Designing a minibinder against chemotaxis protein CheW

The binder covers a surface of CheW made mostly of strands, with a short helix alongside, where hydrophobic side chains lie among charged residues and exposed backbone groups. The target comes from an unclassified member of the Spirochaetota, and the sequence may represent one domain of the protein.

Target sequence: MGGFRMKGAATKRVIEESVEERMFVTISIGEDKFGVDVNKIQEIMGIPEIARVPNVMPFMKGVTNLRGKVIPLVDLRIKFHMPEREYDKLTVVMIAEIKGTLVGLIVDSVSDVISMPLSNIQKTPHFSSSFDTDCINGIGKLDDQIVIIIDVDKIFTDDELARISEE

Starting binder, 86 residues: MDLKKILRKAIDILPDEDNENYRRLRRYIEEFIRLDDREAQLAQLEPIIDVLKAIVDSLEEDDYIYLSMRYFYRVAILAYERRARQ

The predicted pose of the binder on its target:
Amino acid sequence: MGGFRMKGAATKRVIEESVEERMFVTISIGEDKFGVDVNKIQEIMGIPEIARVPNVMPFMKGVTNLRGKVIPLVDLRIKFHMPEREYDKLTVVMIAEIKGTLVGLIVDSVSDVISMPLSNIQKTPHFSSSFDTDCINGIGKLDDQIVIIIDVDKIFTDDELARISEE
Amino acid sequence: MDLKKILRKAIDILPDEDNENYRRLRRYIEEFIRLDDREAQLAQLEPIIDVLKAIVDSLEEDDYIYLSMRYFYRVAILAYERRARQ
């Protein structure tokens, strides 16, 4: 079937929009699976030695030295008000760039990298009050599982981020 | 997605040691970064994927770069597959 193909800006524009995809690293925190945009991730590592810092917010576990840079480490279970657990060999730190600042995000495990069309991500503008965070950008579906898409730039308030990244 | 920026992160975290596969990865990614032609980029992803796999296969799971190399390997595969579908 050699259908006539219209040449025009509108046709090309529609085709380009239909193929736009985003890549996410998938992680587990508690019983939930989350997705973080790959553009925000610098590297992923196992739990390092943590230098404790006194008088910090409950979710800040301390700092680590990564090739000469001091990186603050934040526990996302605590930030998301989940029950704490001891770290184990599956525990992962994602070094992420959050509003121009490097922060290590401690999560239960990392799974894979996925590619998802933007059309597969549903906005959650009026989700129930069952979630205690404002950082959710949407809900993606992967096979039969829900992936909660989070924006790392929204996990912390500006005041929290300033306290995390300074001194 | 800025694939050149992401792949540059992979060579930035490589250990400072004399390793044939680390040298190959650095060279192949530096060559990729200089390409602007989409078909040339797709072809250059093939050796990048092959050397990333060799690096991941050579690492113990408790090596500090293992998770990062596996992550970059998966990104490169998905990027290749997406471009090959066009």

Every structure and binding effect described here is predicted by computation, not measured. The binder meets the target mainly through its first and fourth helices. Each variant is made from the running best, initially the starting design, and compared with it. Substituted residues always belong to the binder.

The first variant changes lysine 9 to arginine in the first helix. The lysine hydrogen-bonds to the backbone of target Ile41 and lies against target Gln42. The variant ranks better and becomes the running best. Arginine keeps these contacts and adds hydrogen bonds to the target's Asn39 backbone and Gln42, while binder Ile6 settles against target Val38. Its broad guanidinium group probably bridges acceptors that lysine's single amino group cannot span.

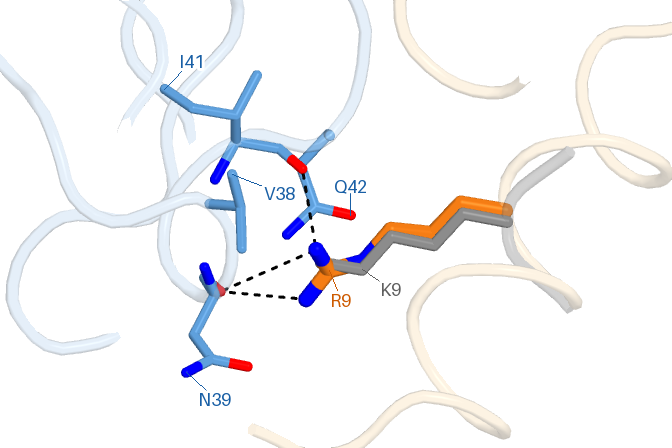
Lysine 9 to arginine beside target Asn39, Ile41 and Gln42, with the old side chain gray, the new one orange and target residues blue. These views use one predicted model apiece and draw its polar contacts as dashes; a bond that most other predictions lack is treated as absent in the text.

In the fourth helix, tyrosine 71 to glutamine is paired with leucine 78 to valine. The tyrosine contacts target Val38, Ile41, Ile44 and Val113 and hydrogen-bonds to the Val38 backbone; the leucine covers target Met23, Val113 and Ile114. This pair ranks far worse. Gln71 reaches only Ile44, Val78 touches Met23 and Ser115, and polar contacts elsewhere disappear. Placing an amide on a hydrophobic patch may be costly, although the shorter valine could also be responsible.

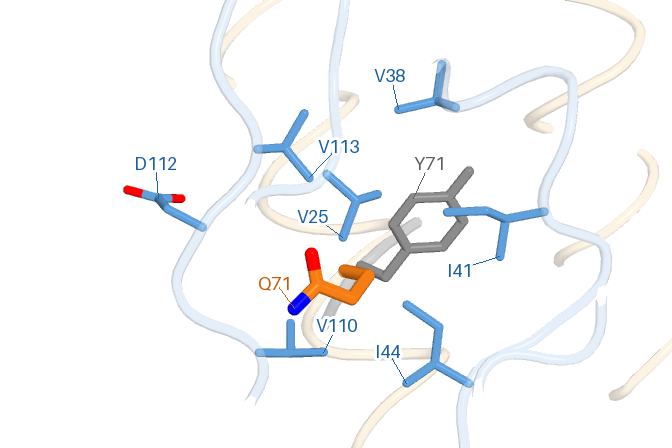
Tyrosine 71 to glutamine near target Val38, Ile41, Ile44 and Val113.

The next variant combines arginine 9 to glutamate, tyrosine 64 to phenylalanine and serine 68 to glycine. Arg9 binds the target backbone, and Tyr64, in a loop, grazes target Ile44 and Met45. Ser68, in the fourth helix, hydrogen-bonds to the Ile44 backbone through both its own backbone and its hydroxyl. The result ranks far worse, and no reliable bound arrangement emerges. Glutamate cannot donate arginine's hydrogen bonds and glycine has no hydroxyl, so either might account for the decline.

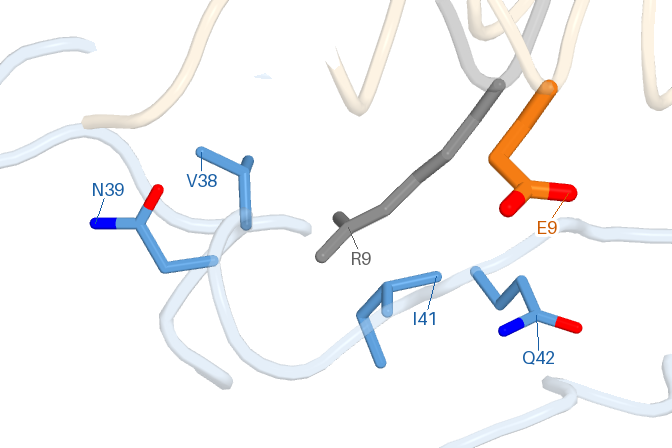
Arginine 9 to glutamate near target Asn39, Ile41 and Gln42.

Arginine 9 to glutamine, made alone, replaces the side chain bonded to target Asn39, Ile41 and Gln42. It ranks far worse. Glutamine still rests on Gln42 but forms none of those hydrogen bonds, suggesting that this position needs a long, positively charged donor.

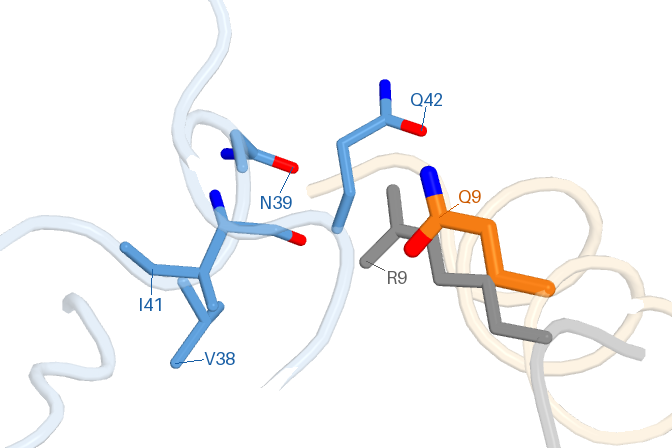
Arginine 9 to glutamine near target Asn39, Ile41 and Gln42.

Another variant joins isoleucine 6 to alanine, serine 68 to methionine and leucine 78 to methionine. The original residues meet target Val38, the Ile44 backbone and the patch around Met23, respectively. Together the substitutions rank far worse, leaving the binder's placement uncertain. Lost packing or the missing serine hydroxyl could contribute, but their effects cannot be separated.

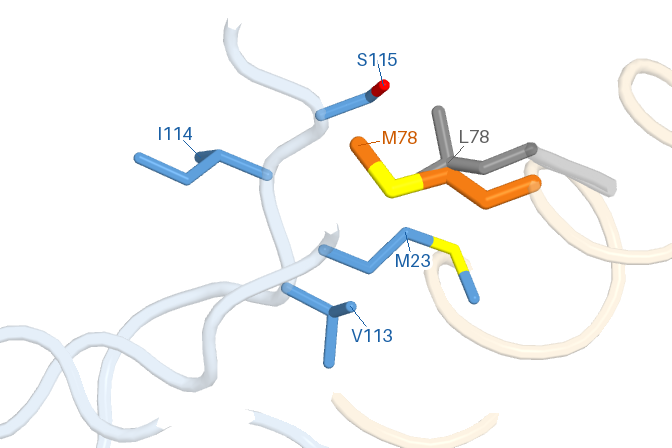
Leucine 78 to methionine near target Met23, Val113, Ile114 and Ser115.

Isoleucine 13 to leucine comes with serine 68 to alanine. Ile13, in the first helix, leans on target Glu43 and Arg67, while Ser68 binds target Ile44. Again the variant ranks far worse, with no trustworthy model of the complex. Alanine differs from serine only by the hydroxyl, which points toward that group, though the leucine is not ruled out.

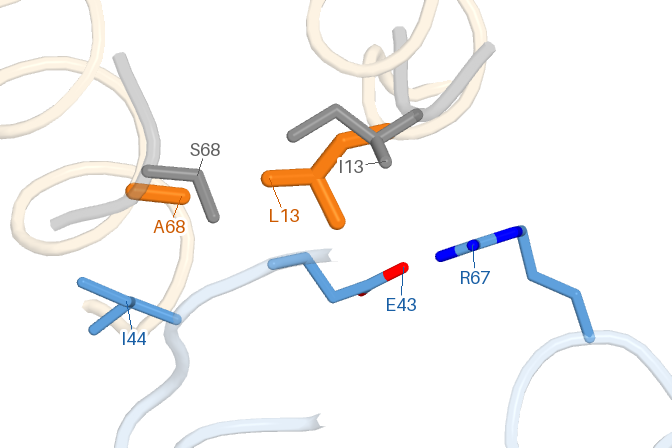
Isoleucine 13 to leucine and serine 68 to alanine near target Glu43, Ile44 and Arg67.

Aspartate 12 to tyrosine alters a first-helix residue with no persistent target contact, and the accompanying serine 68 to valine alters the partner of target Ile44. The combination ranks far worse. Tyr12 also makes no lasting contact, and Val68 touches Ile44 without hydrogen bonding. The binder shifts, losing contacts with target Val38 and Asn39 and bringing its Arg9 near the like-charged target Arg67. The serine's bonds may therefore help hold the binder in register.

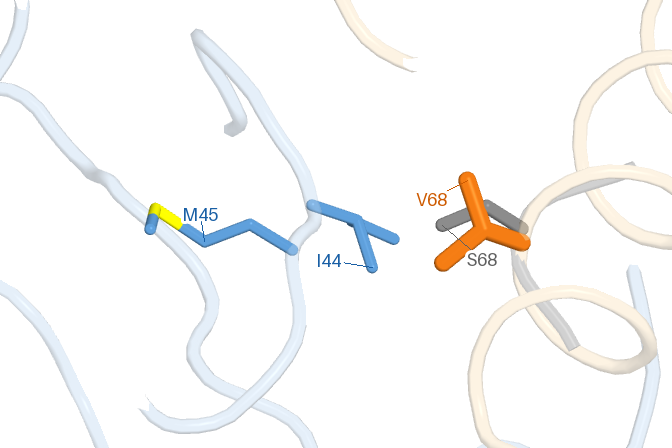
Serine 68 to valine near target Ile44 and Met45, with the old binder superimposed on the new pose.

Isoleucine 6 to leucine, leucine 67 to phenylalanine and arginine 85 to histidine are tested together. Ile6 touches target Val38. In the fourth helix, Leu67 covers target Ile44 and Met45, and Arg85 forms a salt bridge with target Glu21. This set ranks far worse. Leu6 retains Val38, Phe67 extends its reach to target Gly46, Val92 and Val110, and His85 trades the salt bridge for a hydrogen bond to target Arg13. The lost charge pair may outweigh the wider packing, or the ring may fit poorly.

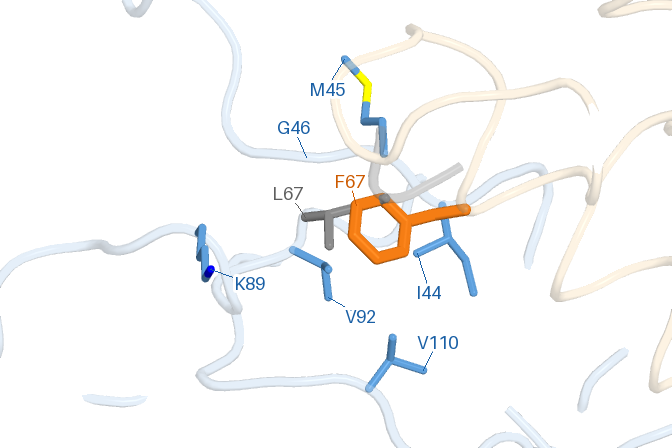
Leucine 67 to phenylalanine near target Ile44, Met45, Gly46, Val92 and Val110.

Valine 75 to methionine changes a fourth-helix residue that sits against target Val113. On its own, it ranks far worse. Methionine only brushes target Met23 and Val113, and binder Tyr71 loses contact with target Ile41. The longer chain seems to disturb packing that compact valine allows.

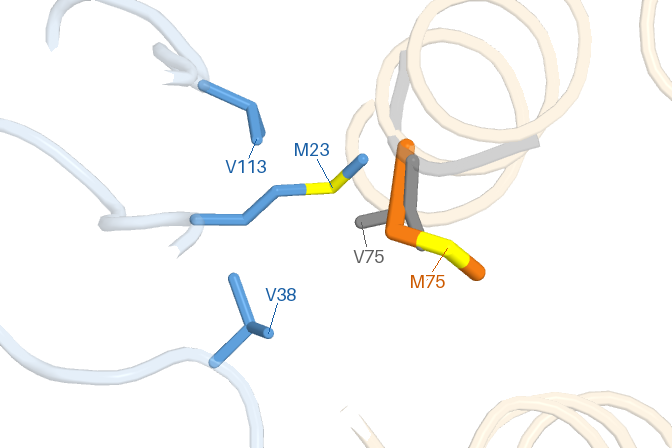
Valine 75 to methionine near target Met23, Val38 and Val113.

The following variant carries methionine 1 to proline, aspartate 12 to asparagine and arginine 82 to glutamine. The terminal Met1 touches target Met23 and Val38, Asp12 has no regular partner, and Arg82, in the fourth helix, hydrogen-bonds to the backbone of target Glu21. The variant ranks better, and all three substitutions enter the running best. Pro1 keeps Met23, Asn12 skims target Arg67, Gln82 skims Glu21 and Met23, and binder Arg9 loses its bond to target Gln42. These contacts do not explain the gain.

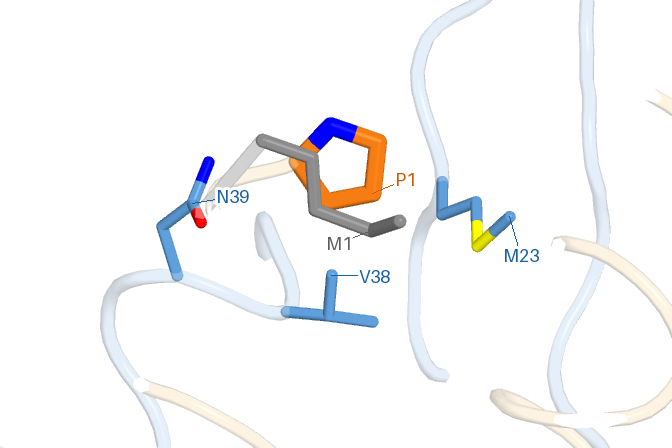
Methionine 1 to proline near target Met23, Val38 and Asn39.

Leucine 67 to arginine is coupled with phenylalanine 72 to methionine. The leucine lies on target Ile44 and Met45, and the phenylalanine, also in the fourth helix, makes glancing contact with target Gln42. The pair ranks far worse. The new arginine keeps leucine's partners and bonds to the backbone of target Lys89, while Met72 has no stable target contact. A charge beside hydrophobic residues may be unfavorable, or the lost ring may have supported the binder's fold.

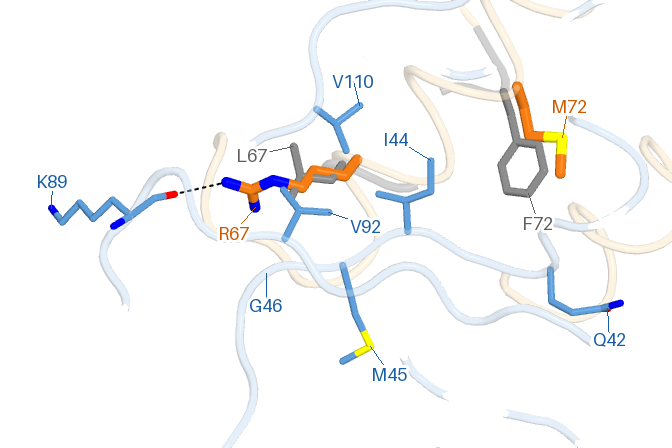
Leucine 67 to arginine and phenylalanine 72 to methionine near target Gln42, Ile44, Met45 and Lys89.

Next come tyrosine 71 to leucine and glutamine 82 to arginine. Tyr71 spans the target's hydrophobic patch from Val38 to Val113, whereas Gln82 scarcely meets Glu21 and Met23. The variant ranks about the same, so the running best stands. Leu71 touches only target Ile44, but Arg82 contacts target Glu21 and bonds to the Val19 backbone, and binder Arg74 bonds to the backbone of target Val113. These gains may offset the lost packing, and leucine may suit the patch better than glutamine does.

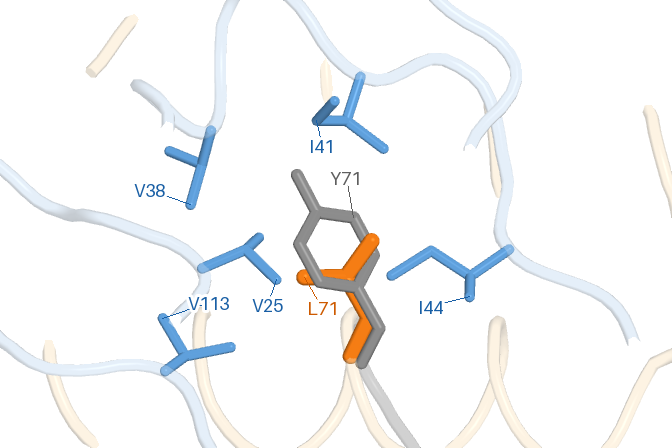
Tyrosine 71 to leucine near target Val38, Ile41, Ile44 and Val113.

Isoleucine 13 to valine shortens the side chain lying against target Glu43 and Arg67. The ranking is essentially unchanged, and isoleucine stays. Valine keeps Glu43 but loses Arg67, which now hydrogen-bonds to binder Tyr64. The extra carbon appears dispensable.

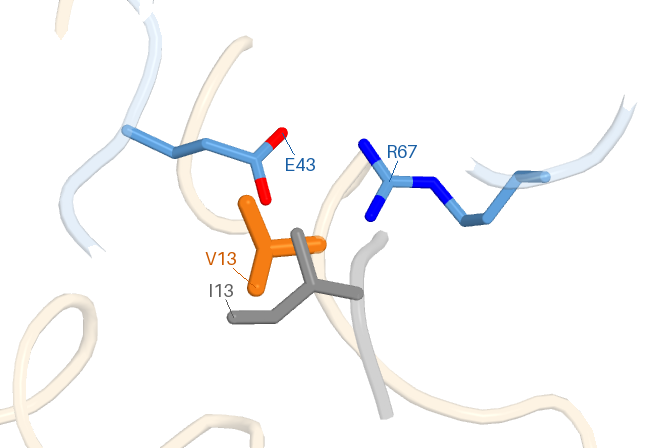
Isoleucine 13 to valine near target Glu43 and Arg67.

Tyrosine 64 to arginine is made alongside tyrosine 71 to phenylalanine. Tyr64 lightly touches target Ile44, Met45 and Arg67, and Tyr71 covers the hydrophobic patch while bonding to the backbone of target Val38. This variant ranks better and takes over as the running best. Arg64 forms a salt bridge with target Glu43, despite lying near target Arg67. Phe71 gives up the hydrogen bond but preserves the packing and adds target Val25. Either the charge pair or the less polar ring could supply the improvement.

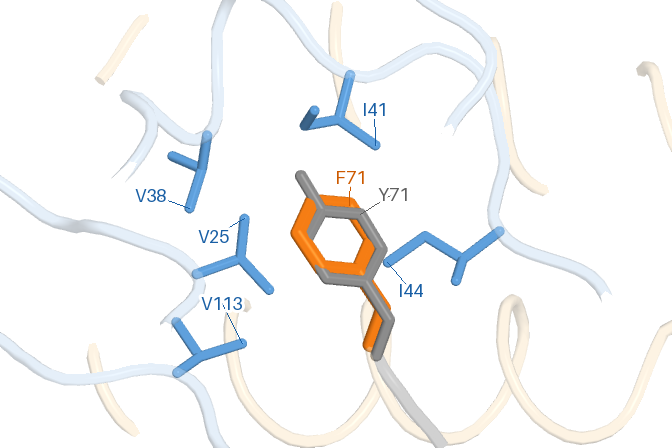
Tyrosine 71 to phenylalanine near target Val25, Val38, Ile41, Ile44 and Val113.

A further variant combines proline 1 to tyrosine, arginine 9 to leucine and serine 68 to glutamine. These residues engage target Met23, the Asn39 and Ile41 backbone, and the Ile44 backbone, respectively. It ranks far worse. Tyr1 retains Met23, but Leu9 merely touches target Gln42. Gln68 keeps the backbone pairing with Ile44 while its side chain bonds to target Glu43, whose salt bridge with binder Arg64 disappears. The lost polar anchors are a plausible cause.

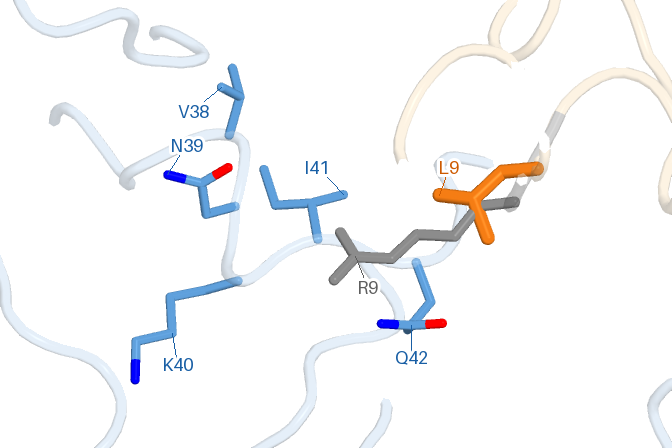
Arginine 9 to leucine near target Asn39, Ile41 and Gln42.

The best design overall carries Pro1, Arg9, Asn12, Arg64, Phe71 and Gln82. It ranks far better than the starting design, and its interface is predicted with confidence.

Final sequence: PDLKKILRRAINILPDEDNENYRRLRRYIEEFIRLDDREAQLAQLEPIIDVLKAIVDSLEEDDRIYLSMRFFYRVAILAYEQRARQ

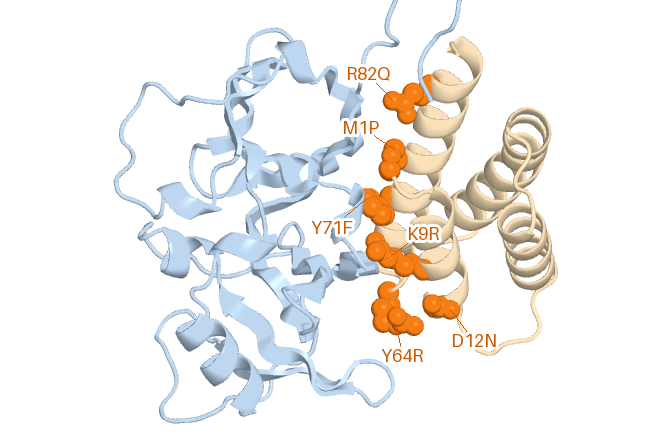
The final complex, with the target pale blue, the binder pale orange and side chains that differ from the start as orange spheres.

The predictions favor a binder that combines hydrophobic packing with hydrogen bonds to CheW's exposed backbone. The clearest preferences are for arginine at binder position 9, facing target Asn39 and Ile41, and compact valine at 75, against target Val113. Serine at 68 also appears important for binding target Ile44, since every variant replacing it ranks far worse, although each carries other substitutions.

On less direct evidence, binder position 71 suits a hydrophobic side chain, with phenylalanine in the best design, flanked by leucines at 67 and 78. Binder arginines at 64, 74 and 85 pair with target Glu43, Asp112 and Glu21. The predictions argue against shorter, uncharged or acidic side chains at 9, losing the hydroxyl at 68, lengthening residue 75, and placing polar or charged groups at 67 or 71.